Nanobody mutations against a bacterial cupin domain-containing protein

The surface this binder covers is a patch of beta strands and adjoining loops on a bacterial cupin domain-containing protein, where charged side chains lie among polar and hydrophobic ones. The binder is a nanobody (VHH) of 114 residues. All structures and binding outcomes here are computed predictions, not measurements.

Target sequence: MIDHEENIKSIELRGDSLKNIKKQILIGPKDGFNGYMRMFTIGENGYTPYHTHDWYHVNYVTEGKGILRLGETENKLEKGSIAYVSPGMKHQFINTGKGDLKLLCLVPEKGDSY

Starting binder: QVQLVETGGGLVQPGGSLRLSCTASGFLSDDDYVTWYRQAPGKQRELVAVILIGDGHANYTDSVRGRFTISRDNTKNMVYLQMNSLKPEDTAVYYCNVVGKNSWGQGTQVTVSS

Structure prediction before any mutation:
């Protein structure tokens, strides 16, 4: 399988603990991948929940600037930033720049709950 | 290393205003973000606002948007949090931090009580 992110539909996420997030499922189990490769587009003033879950995710920032909160630490995000968020680690992605913060998010199959 | 000291807290009636100051001892570059957090008794530390030192671009959590303004004075190595229309729910210890430095100070107490 080969495709382009422009051909994948975005889903707007809604909730009280998040803001201005669109998700694309780029690759998943239908393609034979043992998990999900997702793109998150966090618009200006946007953020993910400050939360925990019992699965990991792997992130790669493709565009924009922001902050990753990991427990009690704050960490700069920019194009090329990588992160591994272990199960149970409290975390939040925050867009602090102008324009979109875009990041890949790889999760196991149980991790596509949002 | 950058050391940060929070000042300007106090007791204020609902609807009142306070201005918090974050004084940096050390160099802040144009690429640095300064954040304000708050922590109420028995609650987790909550992000309030963030500013990019270079251009003053700011972001806010929804509970304070339109009421609080983060700003900076680079000539004094200071970042401010102007808090207007204060509510009892804003009662907390307020902390500032430089993203990536993770050097938390003692904070400054804000109490909003009728």
């Amino acid at each position: 399988m080969i495709d382009h992110e422009e051909n994948i539909k975005s889903i707007e996420l809604r909730g009280d603990s998040l803001k201005n997030i669109k998700k694309q499922i780029l690759i998943g189990p239908k393609d034979g991948f043992n998990g999900y490769m997702r793109m998150f587009t966090i618009g200006e003033n946007g953020y993910t929940p400050y939360h925990t879950h019992d699965w990991y995710h792997v992130n790669y920032v493709t565009e924009g600037k922001g902050i990753l909160r990991l427990g009690e630490t704050e960490n700069k995000l920019e194009k090329g930033s990588i992160a591994y968020v272990s199960p149970g680690m409290k975390h939040q992605f925050i867009n602090t720049g102008k324009g979109d913060l875009k990041l890949l998010c790889l999760v196991p199959e149980k991790g596509d709950s949002y | 290393q950058v050391q940060l000291v929070e000042t300007g807290g106090g007791l204020v009636q609902p609807g009142g205003s306070l201005r918090l100051s974050c004084t940096a001892s050390g160099f802040l570059s144009d690429d640095d973000y300064v954040t304000w957090y708050r922590q109420a008794p028995g609650k987790q530390r909550e992000l309030v606002a963030v500013i990019l030192i270079g251009d003053g671009h700011a972001n806010y959590t929804d509970s304070v948007r339109g009421r609080f303004t983060i700003s900076r004075d680079n000539t004094k190595n200071m970042v401010y949090l102007q808090m207007n229309s204060l509510k009892p729910e804003d009662t907390a210890v307020y902390y500032c931090n430089v993203v990536g430095k993770n050097s938390w100070g003692q904070g400054t107490q804000v109490t909003v009580s009728s």

Residues are numbered sequentially along each chain, not by an antibody scheme. Every mutation is in the binder, and each is made in and compared with the current lead, the best design up to that point.

Trial 1. True or false: the N59Y variant is predicted to bind the target less tightly than the starting design does. Result: False; it is predicted to bind more tightly. In CDR2, N59 touches target N45 and hydrogen-bonds to the backbone of target N95. Tyrosine gives up that bond but lies against target N45, I94 and T96, and this broader coverage probably explains the gain. Elsewhere, binder V50 reaches target I67, while binder Y37, L47 and W104 lose contacts. N59Y is carried forward.

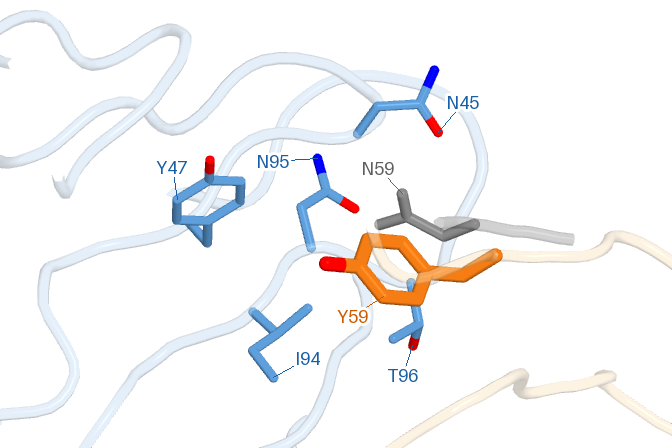
N59Y near target N45, I94 and T96, with the old side chain in gray, the new one in orange and target residues in blue. Dashes in these pictures mark polar contacts in a single prediction; the text follows the consensus of the predictions, so the two can differ.

Trial 2. Would L52N be a step backward for this binder? Result: No, the prediction is more like standing still. Leucine and asparagine alike only graze target K65 from this CDR2 position, so there seems to be little leucine contact to lose. Binder Y33 also lets go of target T96, at no evident cost. The current lead stays.

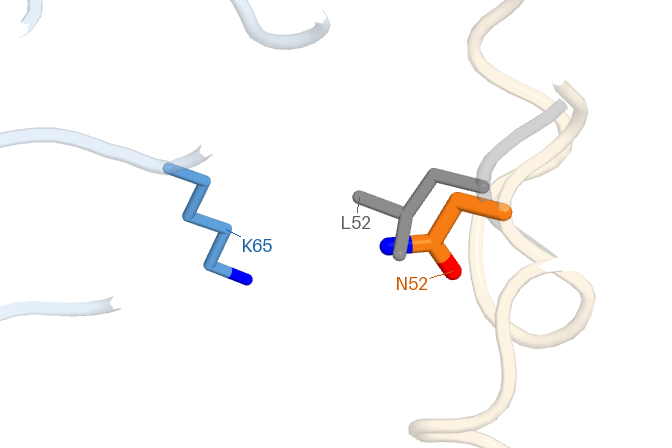
L52N beside target K65.

Trial 3. Does Y33F weaken the modelled interaction between binder and target? Result: No, the modelled interaction tightens. Y33, in CDR1, rests against target K76 and T96 and hydrogen-bonds to the latter. Phenylalanine cannot make that bond, but it keeps both neighbours and adds target K65 and G66. Lysine stems and the threonine methyl offer nonpolar surface, which may suit a side chain without a hydroxyl. Y33F joins N59Y in the current lead.

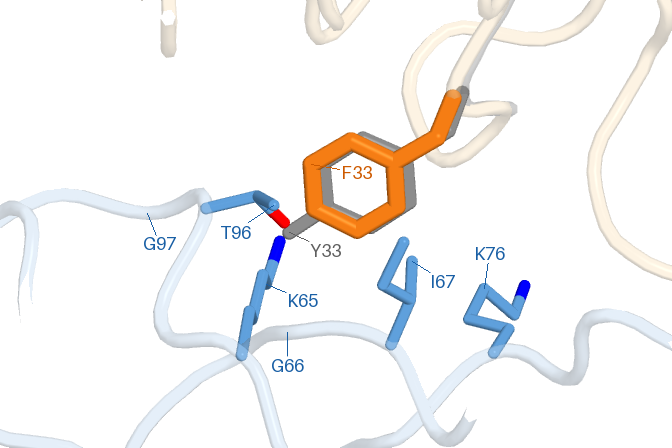
Y33F among target K65, G66, K76 and T96.

Trial 4. Any predicted binding penalty from F33M? Result: None, and no bonus either. Of the target residues that phenylalanine touches, methionine keeps only G66, while binder R65 gains a hydrogen bond to target N45. The contacts do not explain the tie, though it suggests that nonpolar character matters more here than the ring itself. F33 is retained.

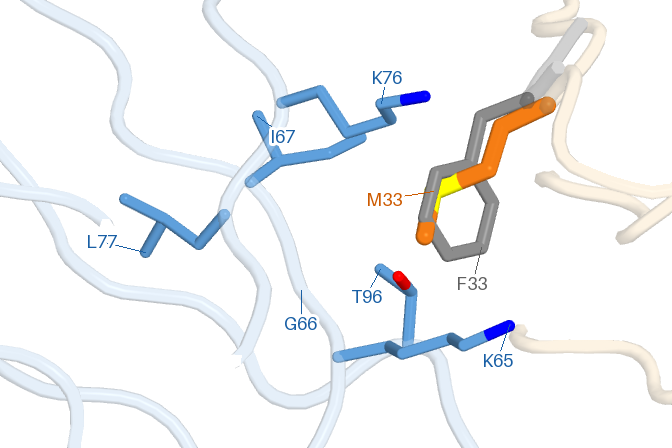
F33M near target K65, G66, K76 and T96.

Trial 5. Suppose D55L were introduced into the binder. What would happen to its predicted binding? Result: It would probably weaken greatly. D55, in CDR2, only brushes target K98. Leucine presses against that lysine, and the pose shifts. Binder F33 trades target K65 for I67, binder L47 meets target R69 and E74, and hydrogen bonds from binder Q44 and R45 to target K90 and R69 disappear. A small acidic side chain may suit the positive K98 better than a hydrophobic one. The mutation is dropped.

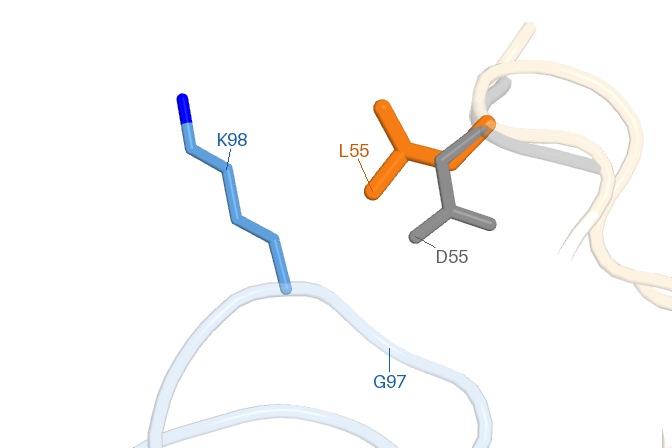
D55L near target G97 and K98, with the old binder laid onto the new pose.

Trial 6. What's the verdict on N102D? Result: Neutral. Predicted binding is about the same. N102, in CDR3, touches target T73 and hydrogen-bonds to the backbone of target E74, whereas aspartate makes no lasting contact. Binder R65 gains a hydrogen bond to target N45, and binder R45 loses its backbone bond to target R69. The asparagine's contacts appear dispensable, but the current lead is unchanged.

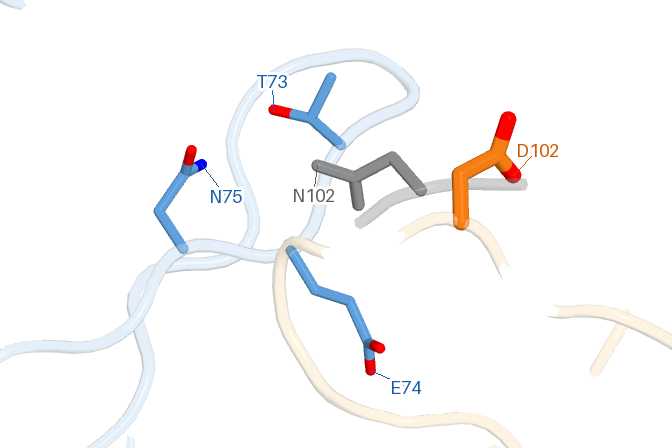
N102D near target T73, E74 and N75.

Trial 7. True or false: the D32E variant is predicted to bind less tightly than the current lead does. Result: False; predicted binding is roughly equal. Although D32 in CDR1 forms a salt bridge with target K76 in the starting design, it has no stable contact in the current lead. Glutamate, with the same charge and a longer reach, finds none either. The bond from binder R45 to target R69 again lapses without apparent harm. D32 stays.

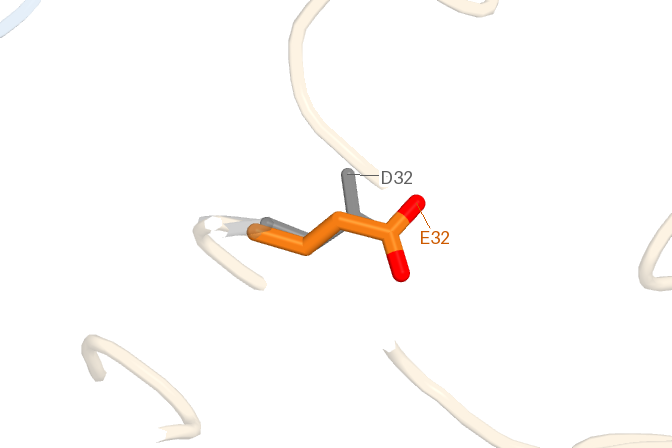
D32E, with no target residue close enough to be drawn.

Trial 8. Would Y59N be a step backward for this binder? Result: Yes, predicted binding worsens sharply. Asparagine recovers the hydrogen bond to the backbone of target N95 and still touches target N45 and T96, but it leaves target I94. Binder Y37 and L47 regain target R69 and I94, respectively, while binder F33 slips off target G66 and binder D62 off target Y47. The restored contacts do not seem to replace the broad aromatic face, so Y59 is kept.

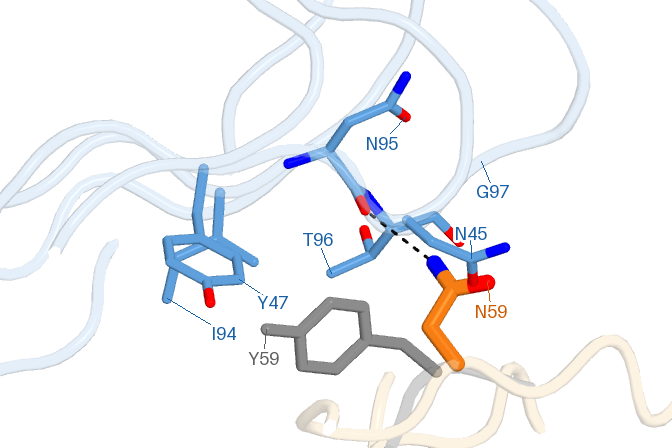
Y59N near target N45, I94, N95 and T96.

Trial 9. Does D31T weaken the modelled interaction? Result: No, it is essentially unaffected in the model. This CDR1 residue holds target K76 through a backbone hydrogen bond, which survives the swap. Threonine removes a negative charge near the lysine but adds a hydrogen bond to it, possibly an even trade. D31 remains.

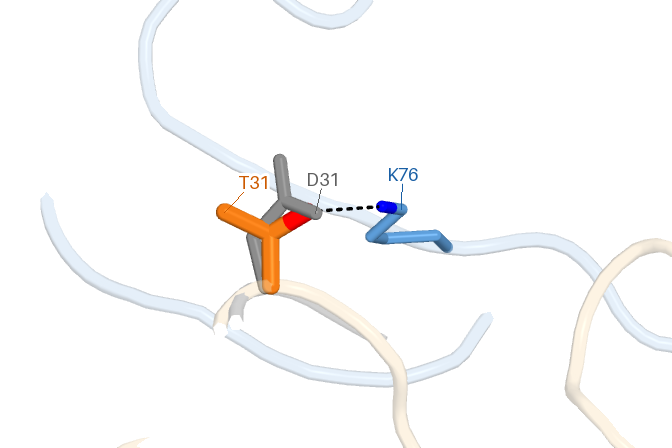
D31T beside target K76.

Trial 10. Any predicted binding penalty from T35L? Result: None; it's a predicted bonus. In the current lead, T35 in CDR1 scarcely reaches target E74, while the longer leucine settles against it. Glutamate has nonpolar carbons beneath its charged tip, so leucine plausibly fills a gap alongside them. Binder R65 gains its bond to target N45 and binder R45 loses its bond to target R69, but that exchange also occurs in neutral trials. The current lead now carries Y33F+T35L+N59Y.

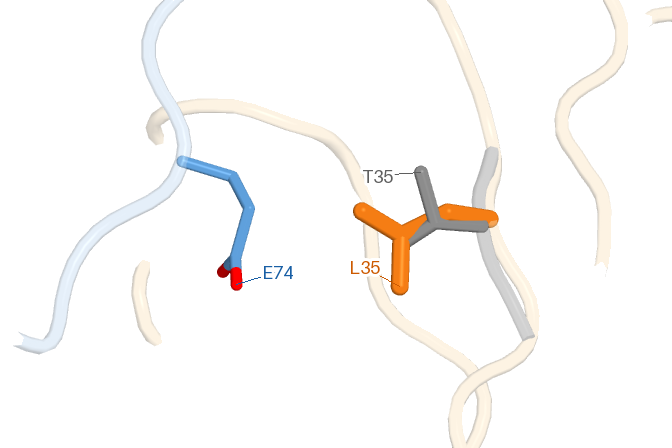
T35L beside target E74.

Trial 11. Suppose Y59R were introduced into the binder. What would happen to its predicted binding? Result: It would probably weaken a great deal. Tyrosine spans target N45, I94 and T96, but with arginine the complex cannot be modelled reliably, so there are no new contacts to interpret. A flexible, charged chain may be a poor substitute for a flat ring on this partly hydrophobic patch. Y59 stays.

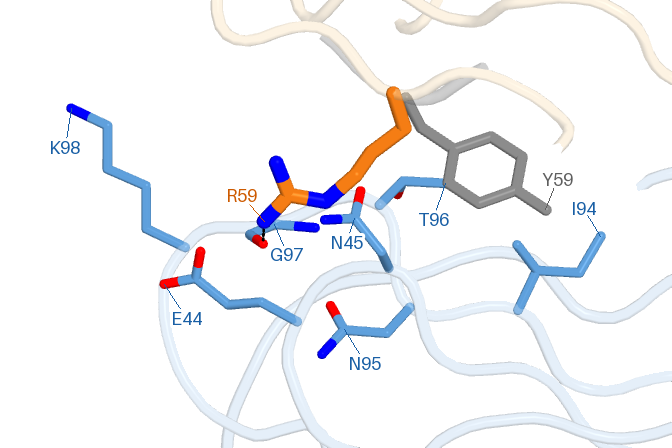
Y59R near target N45, I94 and T96.

Trial 12. What's the verdict on D55R? Result: Strongly unfavourable, with much weaker predicted binding. Arginine lies against target K98, which aspartate only skims, and the binder changes pose. Binder F33, L47 and Y59 pick up target I67, R69 and Y47, respectively. However, binder V50 leaves target T96, and binder H57 loses target K98 and its hydrogen bond to target G97. Repulsion may contribute, but uncharged leucine also fares badly, so added bulk or loss of the acid is the likelier common cause. D55 is kept.

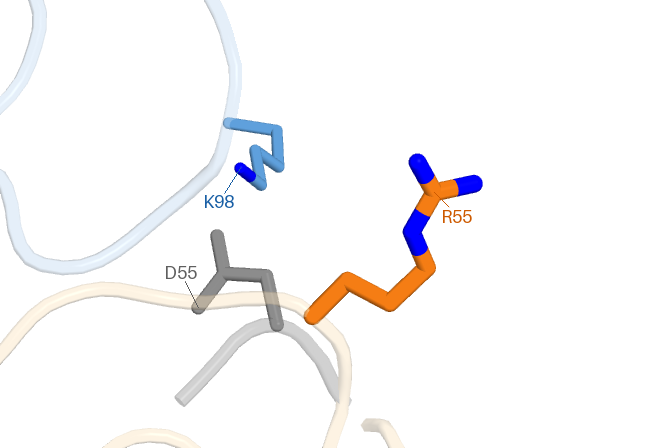
D55R beside target K98, with the old binder laid onto the new pose.

Trial 13. True or false: the G100R variant is predicted to bind less tightly than the current lead does. Result: True, it is predicted to bind less tightly. G100, in CDR3, makes a backbone-to-backbone hydrogen bond with target E74. Arginine loses it and forms no lasting contact, despite a charge that could complement the glutamate. Glycine's small size and flexibility may be what allow the backbones to meet. G100 is retained.

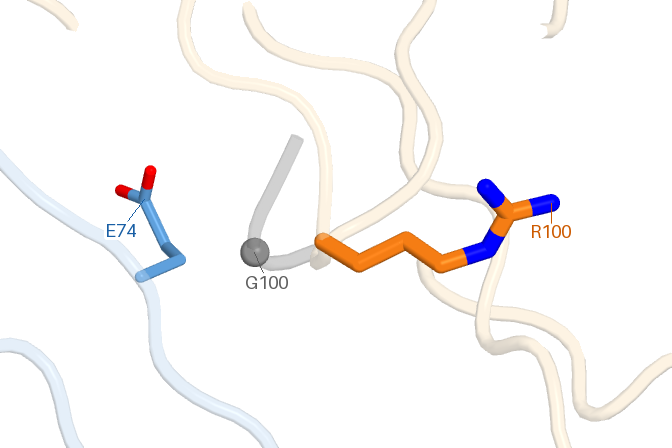
G100R near target E74.

Trial 14. Would L52R be a step backward for this binder? Result: Yes, predicted binding worsens. Where leucine makes only glancing contact with target K65, arginine lies against it and brings a positive charge close to the lysine's own. Because neutral asparagine is tolerated here, repulsion is a more likely cause than the loss of a hydrophobic side chain. The mutation is set aside.

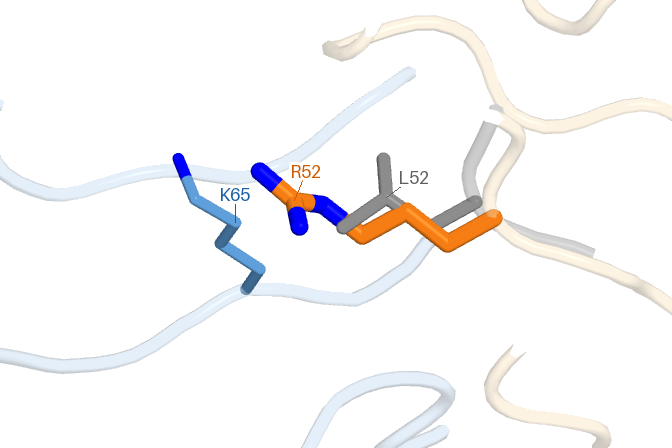
L52R beside target K65.

Trial 15. Does L52K weaken the modelled interaction? Result: Yes, it weakens the modelled interaction severely. Lysine also turns a marginal contact with target K65 into a close one, and binder F33 loses touch with target G66. This fits the idea that a long, positive side chain is unwelcome here, although the contacts do not clearly show why the penalty is so large. L52 stays.

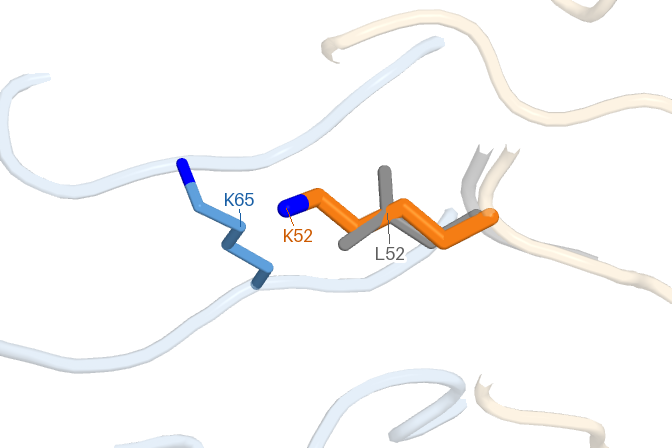
L52K beside target K65.

Trial 16. Any predicted binding penalty from Y59L? Result: Yes, a heavy predicted penalty. No trustworthy pose emerges, leaving leucine's contacts unknown. Hydrophobicity alone seems insufficient at this position, perhaps because a shorter, branched side chain cannot span target N45, I94 and T96 as tyrosine does. The current lead is unchanged.

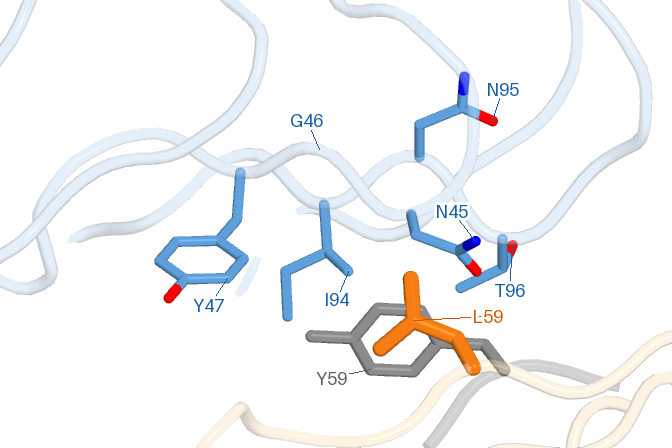
Y59L near target N45, I94 and T96.

Trial 17. Suppose Y59P were introduced into the binder. What would happen to its predicted binding? Result: It would probably become much weaker. The binder's placement is too uncertain for its contacts to be read. Proline lacks tyrosine's reach across target N45, I94 and T96, and it may also distort the local backbone. Y59 is again kept.

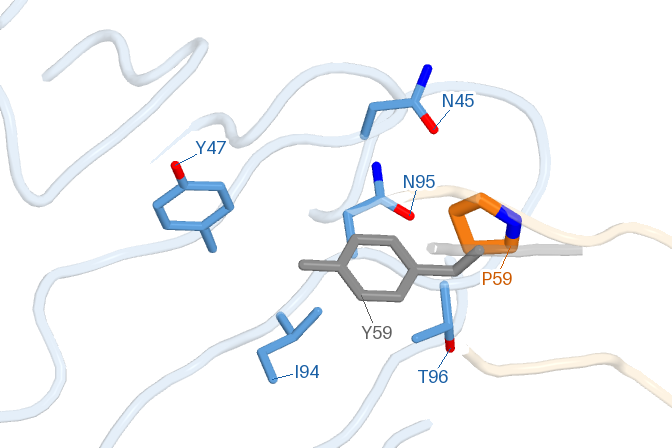
Y59P near target N45, I94 and T96.

Trial 18. What's the verdict on H57N? Result: Unfavourable, with weaker predicted binding. H57, in CDR2, rests against target G97 and K98 and hydrogen-bonds to the G97 backbone. Asparagine still touches K98, but it bonds to the backbone of target T96 instead and leaves G97. The larger histidine ring probably fits this loop more fully. H57 is retained.

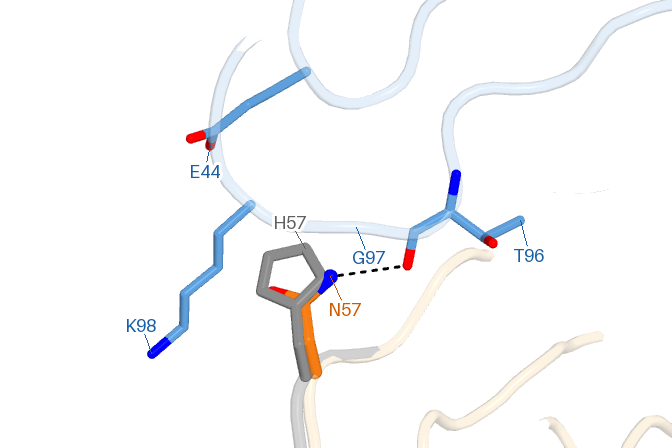
H57N near target T96, G97 and K98.

The best design overall is the one from trial 10, Y33F+T35L+N59Y. It is predicted to bind far better than the starting design, and its interface is modelled with confidence.

Final binder: QVQLVETGGGLVQPGGSLRLSCTASGFLSDDDFVLWYRQAPGKQRELVAVILIGDGHAYYTDSVRGRFTISRDNTKNMVYLQMNSLKPEDTAVYYCNVVGKNSWGQGTQVTVSS

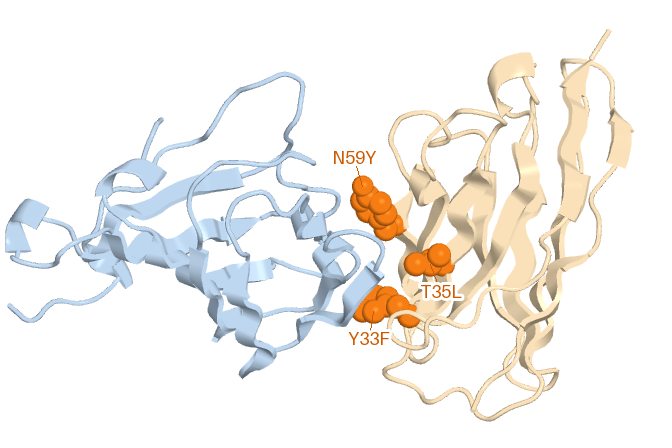
The final complex, with the target in pale blue, the binder in pale orange and the side chains that differ from the start as orange spheres.

What does this target want from a binder? Above all, the predictions favour tyrosine at binder position 59, covering target N45, I94 and T96. They also favour a nonpolar side chain at binder 33, either phenylalanine or methionine, near target G66, and leucine at binder 35 against target E74. They support keeping binder H57 on the target's G97 and K98 loop, D55 near target K98, and G100 paired with the backbone of target E74.

Other contacts complete the modelled interface but are untested by mutation. Binder V50 and V99 flank target I67, binder R45 forms salt bridges with target E72 and E74, and binder D62 forms one with target K19. Binder positions 31, 32 and 102 tolerate the modest changes tried, and position 52 accepts asparagine.

The predictions argue against positive charge at binder 52 beside target K65, leucine or arginine at 55, asparagine at 57, arginine at 100, and asparagine, arginine, leucine or proline at 59. Across this surface, they favour well-fitted nonpolar and aromatic contact, even at the price of a side-chain hydrogen bond.